The target is an NmrA family transcriptional regulator from Actinomycetes, possibly a single domain of the full protein. Its site combines a largely nonpolar helix face with neighboring loops, strands and helices, and has charged residues around the edges.

Target sequence: MGRLGARTAGRRRPFGDVGVPVIDPADIAEVAAACLLDDRHHGGVYELTGPETITPRGQTEAIAAALGSPVRFHDLTRAEARAAMARSMPVELADDTLDILGSPSPAEVRVSPDVRRVLGRDPRPFADWTARHVAAFR

Starting design, a 66-residue helical minibinder: GKSLKEKYKEIVLEILESEIQTKEEVKEYFEKKVDEEEFKKFKKKIGKPIILNLLKKRLIIKYLLS

Co-folded model of the target and the binder:
């Protein structure tokens, strides 16, 4: 299941220099499991983020480091990204996603303490995610 | 074997990696994966804001990580 092949086609992403604090899905799952098992988290609205902002270009650099070889980055226009996303999702959803990726609000760029508050540990950084998933980029 | 924590972590990861989009679909998925007594205990928790916020963020995460 190579995610197509950062090794062969490079990474094609819009807004290459806009950073958001990407959350590892494993941390989302741990928080959700904690909330299902423990009533101490009653009624809370949590914002789940990774430990630091990272740009699509920075993600590509982390993947290249994990692979041990360079990975090209292709900074798509919004229109190019929208067309690519529409192949696999409704265009309204693509537009909502692109709004966040290109013009995140202050709340969307803020690094949140909520993973630490719920789990008692810092959230996993993107580099940890790349290490676990590096095979998908070969 | 698996602890309840690991069981529920796995279920949530499966949801995040799937095409499930709605609270109702999330509840249906849990109902299939847990026994009747577990489901009764947790079904109102599945609809809580934290679970719903996960679904809103999932598409951004799948796009960025794919």
């Amino acid at each position: 299941m190579g995610r197509l092949g950062a090794r062969t086609a490079g990474r094609r992403r819009p807004f290459g220099d806009v950073g958001v604090p990407v959350i590892d899905p494993a941390d989302i799952a741990e928080v959700a499991a904690a909330c299902l098992l423990d009533d101490r988290h009653h009624g809370g609205v949590y914002e789940l983020t990774g430990p630091e902002t990272i740009t699509p270009r920075g993600q590509t650099e982390a993947i290249a480091a994990a692979l041990g070889s360079p990975v090209r980055f292709h900074d798509l226009t919004r229109a190019e990204a929208r067309a690519a996303m529409a192949r696999s999702m409704p265009v309204e959803l693509a537009d909502d996603t692109l709004d966040i990726l290109g013009s995140p609000s202050p709340a969307e760029v803020r690094v949140s303490p909520d993973v630490r508050r719920v789990l008692g540990r810092d959230p996993r950084p993107f580099a940890d995610w790349t290490a676990r998933h590096v095979a998908a980029f070969r | 074997g698996k602890s309840l924590k690991e069981k529920y972590k796995e279920i949530v990861l499966e949801i995040l990696e799937s095409e499930i989009q709605t609270k109702e679909e999330v509840k249906e998925y849990f109902e299939k994966k847990v026994d009747e007594e577990e489901f009764k205990k947790f079904k109102k928790k599945i609809g809580k804001p934290i679970i719903l916020n996960l679904l809103k963020k999932r598409l951004i995460i799948k796009y960025l990580l794919s």

The binder's first helix lies along the target from Pro25 to Leu37, and its second and third helices meet target Leu36. Its fourth helix runs past target Tyr46 and Ile23 toward Arg13 and Leu101. All structures and outcomes here are computed, so effects on binding are predictions that no experiment has tested. Each trial makes swaps in the template, meaning the best design so far.

Trial 1, Lys45Arg + Leu59Lys, ranks far better than the start and becomes the template. Binder Arg45 keeps the lysine's hydrogen bond to the target's Leu36 backbone and its salt bridge with Asp39, and now also rests against that aspartate. Binder Lys59 meets target Leu93 as the leucine did. Arginine's broad charged group may suit this acidic edge, but the gain cannot be assigned to either swap alone.

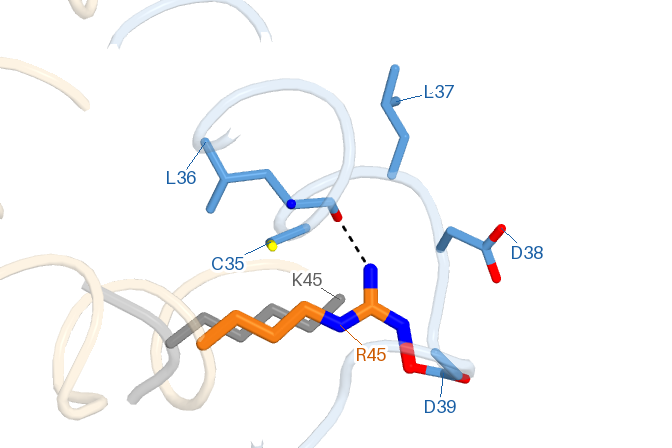
Lys45Arg, with the old side chain in gray, the new one in orange and target residues Cys35 through Asp39 in blue. Dashes in these pictures mark polar contacts in a single prediction; the text goes by what most predictions agree on, which may be fewer bonds.

In trial 2, Leu52Lys + Arg58Lys ranks worse, and the template stays. Both positions lie in the binder's fourth helix, and neither has a lasting contact with the target before or after. The contacts do not explain the result.

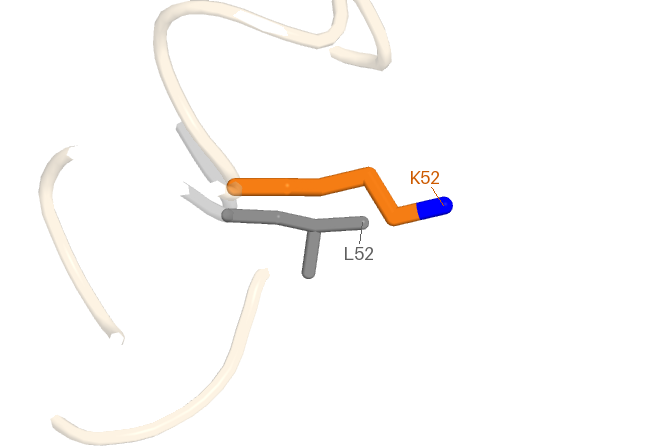
Leu52Lys, with no target residue near enough to be drawn.

Trial 3, Arg45Lys + Lys59Leu + Ile61Met, ranks far worse and is dropped. Binder Lys45 retains the salt bridge with target Asp39 but no longer lies against it, while Met61 keeps target Pro25 and loses Ile23. Undoing both swaps of trial 1 could account for the fall, so this says little about methionine itself.

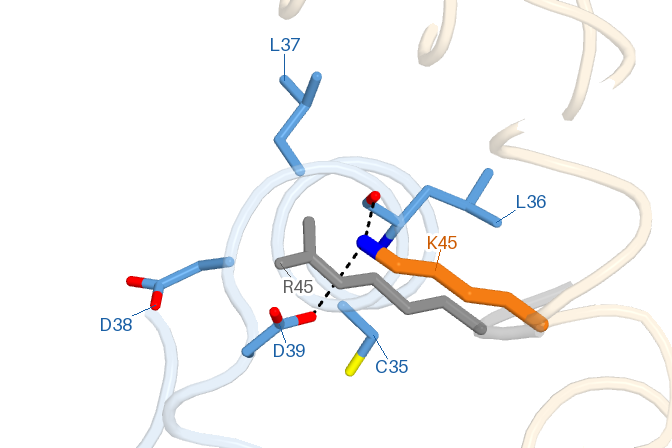
Arg45Lys beside target Leu36, Asp38 and Asp39.

With Lys9Glu + Leu64Ile, trial 4 ranks better, and both swaps carry forward. Near the binder's end, Ile64 keeps target Leu101 and adds Val22 and a backbone hydrogen bond to Arg11. Binder Tyr63 also reaches target Thr97. In the first helix, Glu9 trades a salt bridge with target Glu30 for a like-charge pairing, but removes a positive charge near target Arg124. Closer seating of the binder's end may outweigh that mixed exchange.

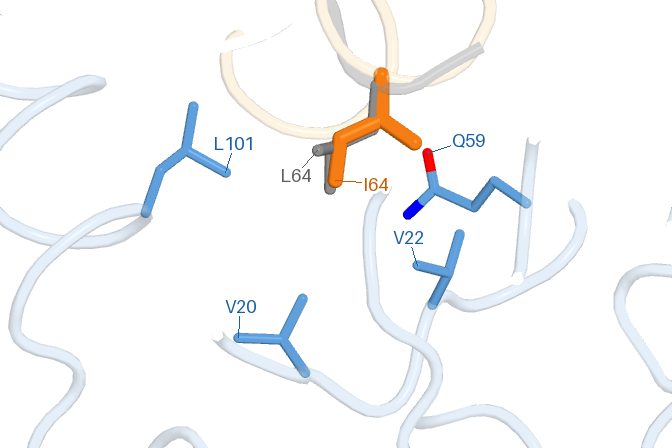
Leu64Ile among target Val20, Val22, Gln59 and Leu101.

Val12Ile + Lys59Leu + Tyr63Phe ranks worse in trial 5 and is not kept. Binder Ile12 adds target Ala33, though its neighbor Leu13 loses target Ala29. Binder Leu59 cannot form the salt bridge that Lys59 now makes with target Asp96. Phe63 stays against target Arg13, Met85 and Leu101 and gains Met1, but loses Pro14, Thr97 and the backbone hydrogen bond to Arg13. The missing polar interactions are a plausible cost.

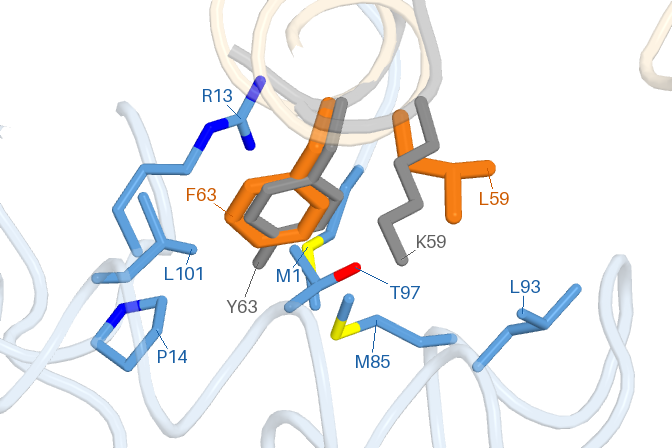
Tyr63Phe + Lys59Leu with target Arg13, Met85, Leu93, Thr97 and Leu101.

Trial 6 makes Phe42Lys + Arg45Glu and ranks worse, leaving the template unchanged. Both third-helix positions had rested on target Leu36. Lys42 only grazes it, while Glu45 gives up the hydrogen bond and salt bridge and puts a negative charge beside target Asp39. Binder Asn53 also loses its bond to the target's Tyr46 backbone. Lost nonpolar cover and charge repulsion probably both contribute.

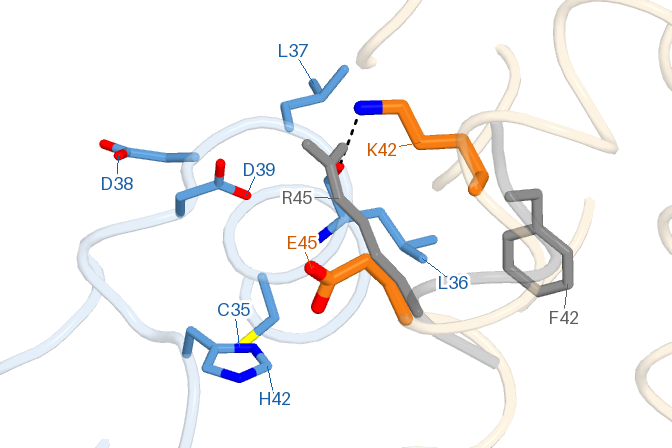
Arg45Glu + Phe42Lys near target Leu36, Leu37, Asp39 and His42.

Trial 7, Pro49Gly + Ile61Met, ranks better and gives the new template. Position 49, at the start of the binder's fourth helix, only brushes the target with either residue. Met61 again keeps target Pro25 and loses Ile23, but binder Lys57 now meets Ile23, and binder Ile46 reaches target Ala32. The more flexible residues may let the helix settle differently, though their separate effects are unknown.

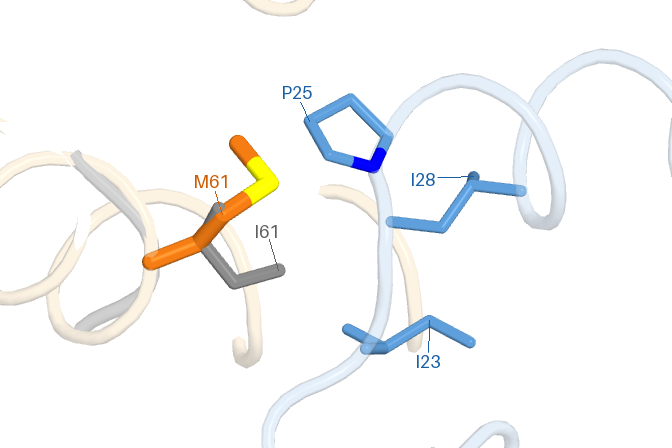
Ile61Met beside target Ile23, Pro25 and Ile28.

In trial 8, Lys41Leu + Arg45Phe ranks worse and is set aside. Binder position 41 hardly reaches target Leu36 in either form. Phe45 lies against target Ala32, Cys35 and Leu36, but its ring cannot supply arginine's hydrogen bond or salt bridge. Nonpolar contact appears to be an incomplete substitute here.

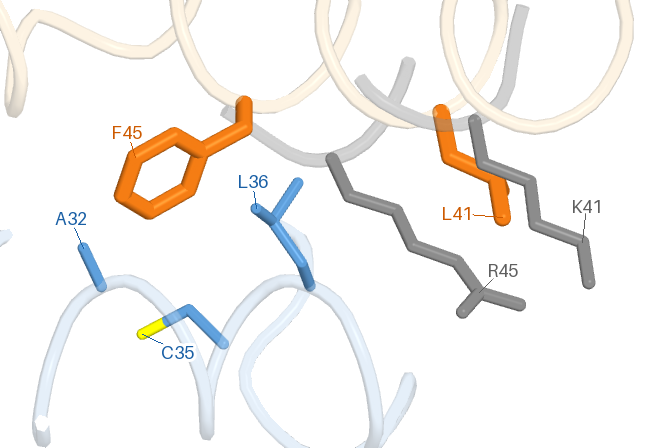
Arg45Phe + Lys41Leu near target Ala32, Cys35 and Leu36, with the old binder overlaid on the new pose.

Trial 9, Lys44Leu + Tyr63Ile, ranks far worse, so the template holds. Binder Tyr63 spans target Arg13, Pro14, Met85, Thr97 and Leu101, with a backbone hydrogen bond to Arg13. Ile63 retains only Thr97, and contacts with target Ile28, Ala32 and Ile100 disappear elsewhere. Since binder Lys44 had only skimmed target His42, loss of the broad aromatic ring is the likelier cause.

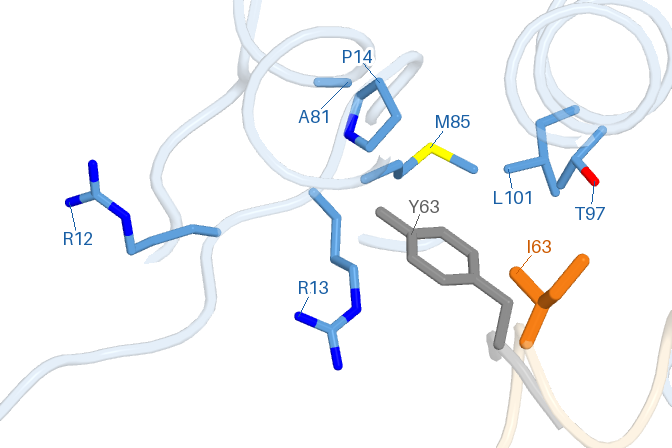
Tyr63Ile with target Arg13, Pro14, Met85, Thr97 and Leu101.

Ile46Val + Lys59Ile, in trial 10, ranks worse and is dropped. In the binder's loop, the shorter Val46 no longer reaches target Ala32 and Leu36. Ile59 preserves contact with target Leu93 but forfeits the salt bridge with Asp96, and binder Tyr63 loses target Thr97. Either the reduced reach or the missing charge could be responsible.

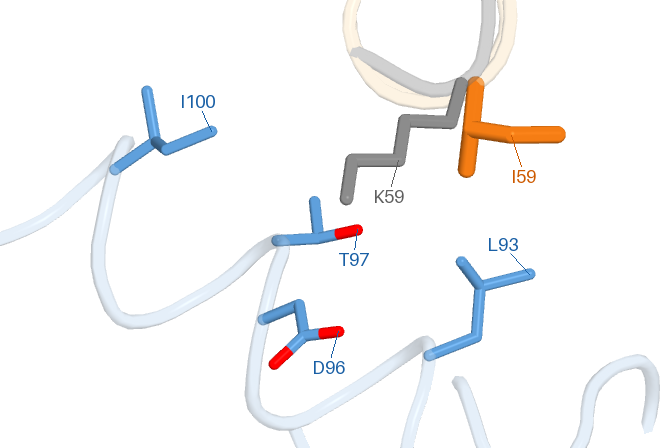
Lys59Ile beside target Leu93, Asp96, Thr97 and Ile100.

Trial 11 introduces Ile60His + Ile64Gln, which ranks worse and is not carried forward. Binder His60 keeps target Ile100 but loses Thr97. Gln64 keeps target Leu101 but loses Val22 and the backbone hydrogen bond to Arg11. Nonpolar contacts also thin elsewhere, although binder Lys5 gains a salt bridge with target Glu30. Polar side chains seem a poorer match for this hydrophobic patch.

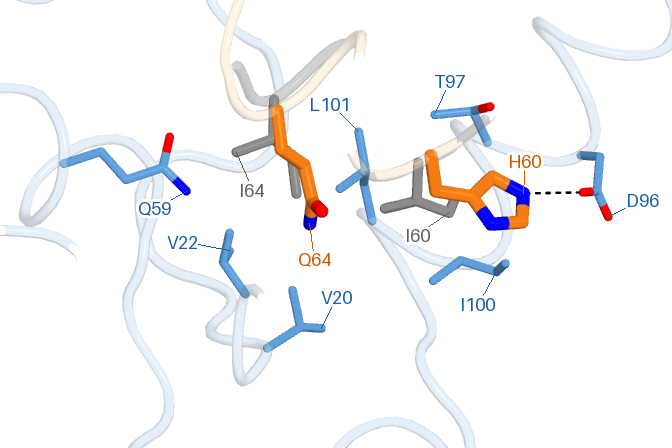
Ile64Gln + Ile60His among target Val22, Thr97, Ile100 and Leu101.

In trial 12, Tyr8Gln + Tyr63Arg + Ile64Met ranks far worse, and the template is retained. The binder cannot be placed reliably, so its new contacts are unknown. In the template, Tyr8 covers target Ala33, Leu36 and Leu37, while Tyr63 and Ile64 engage the region around target Arg13 and Leu101. Removing aromatic rings from both regions at once may leave too little to fix the pose.

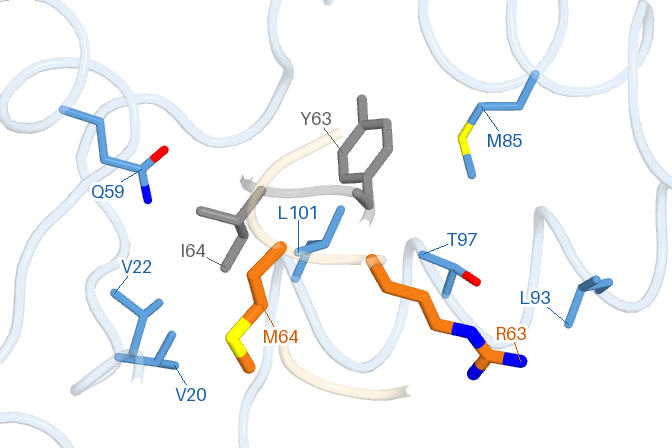
Ile64Met + Tyr63Arg with target Val22, Met85, Thr97 and Leu101.

Trial 13, Leu13Gln + Lys57Glu + Tyr63Asp, ranks far worse and is discarded. Binder Gln13 lets go of target Pro25 and Ala29. Glu57 lies against target Ile23 and Ile28, without the lysine's salbridge to Glu47 or hydrogen bond to the Leu48 backbone. Asp63 keeps the backbone bond to target Arg13 and even forms a salt bridge with it, but all of the ring's packing is gone. A new charge pair apparently cannot repay these combined losses.

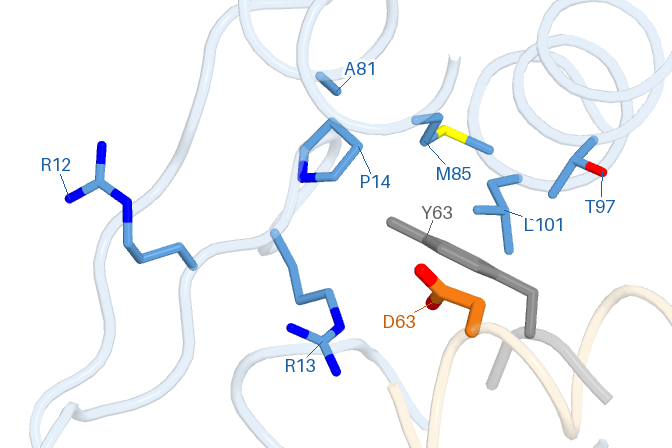
Tyr63Asp near target Arg13, Pro14, Met85 and Leu101.

With Gln21Glu + Lys57Ser + Arg58Lys, trial 14 ranks better and becomes the template. Binder positions 21 and 58 stay clear of the target. The small Ser57 gives up the links to target Glu47 and Leu48 and only brushes Ile23, Pro25 and Ile28. Elsewhere, binder Ile60 and Met61 gain target Val22 and binder Arg45 gains target Cys35, while some contacts with target Ile28 and Thr97 lapse. A shift in seating may help, but the contacts offer no clear explanation.

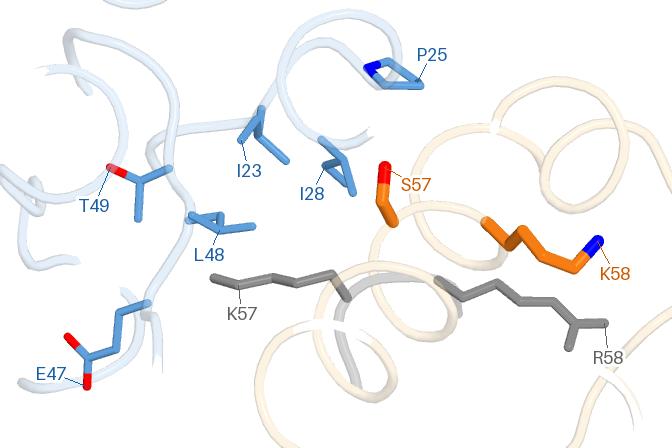
Lys57Ser + Arg58Lys with target Ile23, Pro25, Ile28, Glu47 and Leu48.

Tyr8Phe + Leu16Trp ranks far worse in trial 15, and neither swap is kept. Binder Phe8 touches the same target residues as the tyrosine, and Trp16 adds target Ile28 to Pro25. Other nonpolar contacts grow too, yet binder Lys44 loses its backbone hydrogen bond to target His42, and Arg45 no longer rests on target Cys35 and Asp39. Extra bulk in the first helix may displace the third, though the missing hydroxyl could also matter.

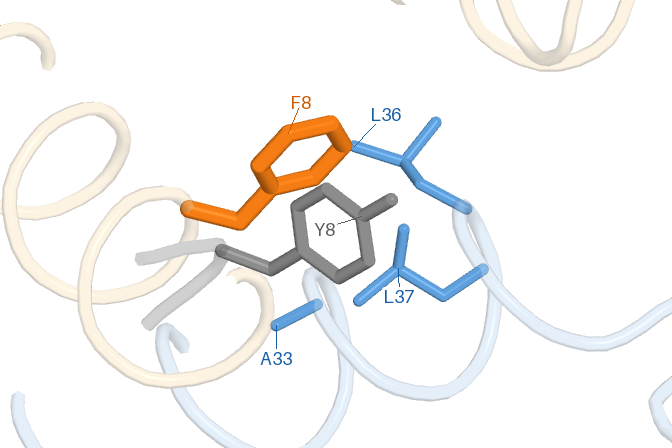
Tyr8Phe beside target Ala33, Leu36 and Leu37.

Trial 16 repeats Lys41Leu + Arg45Phe on the current template, where it ranks far worse and is dropped. Binder position 41 remains marginal. This time Phe45 meets only target His42, abandoning arginine's contacts with Cys35, Leu36 and Asp39. Binder Phe42 also loses target Leu36, and Lys44 its backbone bond to target His42. This wider disruption may explain why the same swaps cost more than in trial 8.

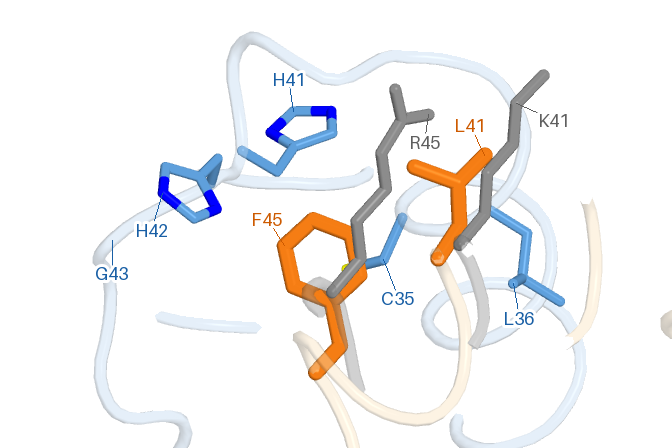
Arg45Phe + Lys41Leu near target Cys35, Leu36 and His42, with the old binder overlaid on the new pose.

In trial 17, Arg45Glu + Ile46Leu ranks worse, and the template stands. Binder Leu46 preserves the contacts with target Ala32 and Leu36. Glu45 again faces the like charge of target Asp39 and loses arginine's interactions, while binder Phe30 and Phe42 come away from target Leu36. The parallel with trial 6 points to the glutamate, although neither trial isolates it.

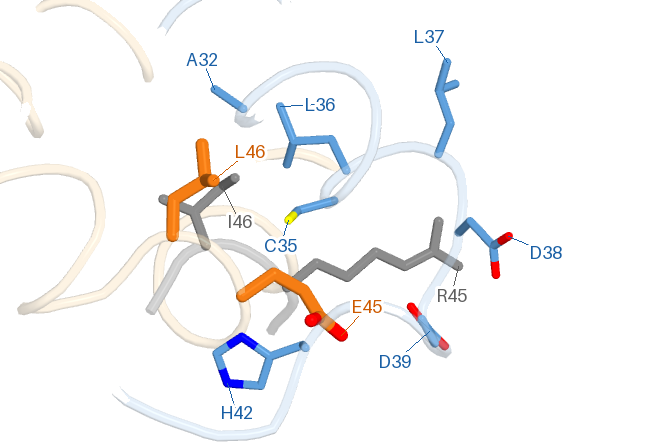
Arg45Glu + Ile46Leu with target Ala32, Cys35, Leu36 and Asp39.

The best design overall is the template from trial 14, which carries Lys9Glu + Gln21Glu + Lys45Arg + Pro49Gly + Lys57Ser + Arg58Lys + Leu59Lys + Ile61Met + Leu64Ile. It ranks far better than the start, and its interface is predicted with confidence.

Final sequence: GKSLKEKYEEIVLEILESEIETKEEVKEYFEKKVDEEEFKKFKKRIGKGIILNLLKSKKIMKYILS

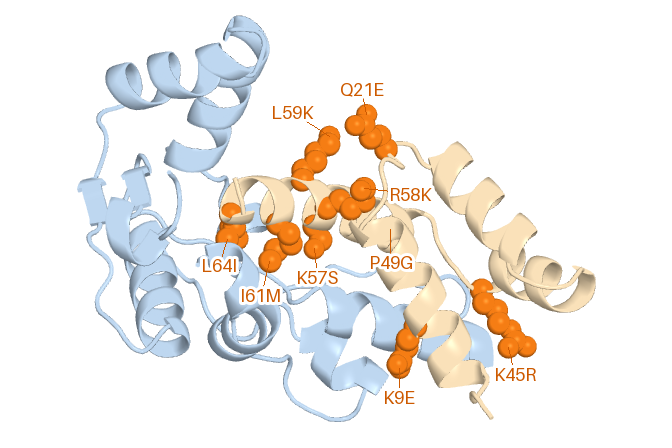
The whole final complex, with the target in pale blue, the binder in pale orange and side chains that differ from the start as orange spheres.

The predictions favor a binder that holds both ends of this site, though every preference is inferred from swaps made in groups. At one end, they favor arginine at binder position 45, bonded to the target's Leu36 backbone and lying beside Asp39. Binder Tyr8, Phe30, Phe42 and Ile46 supply nonpolar cover around target Leu36, and moderate aliphatic side chains at 12, 13 and 16 follow the target helix. At the other end, they favor tyrosine at 63 against target Arg13, Met85 and Leu101, hydrophobic residues at 60, 61 and 64, and backbone hydrogen bonds to target Arg11 and Arg13.

Lysine at binder position 59 accompanies the better designs, although it has no steady contact in the final model, and the salt bridge from position 57 appears dispensable. The predictions argue against glutamate or phenylalanine at 45, replacing Tyr63, polar residues at 60 and 64, and added first-helix bulk that gains contacts at the expense of those around target Asp39.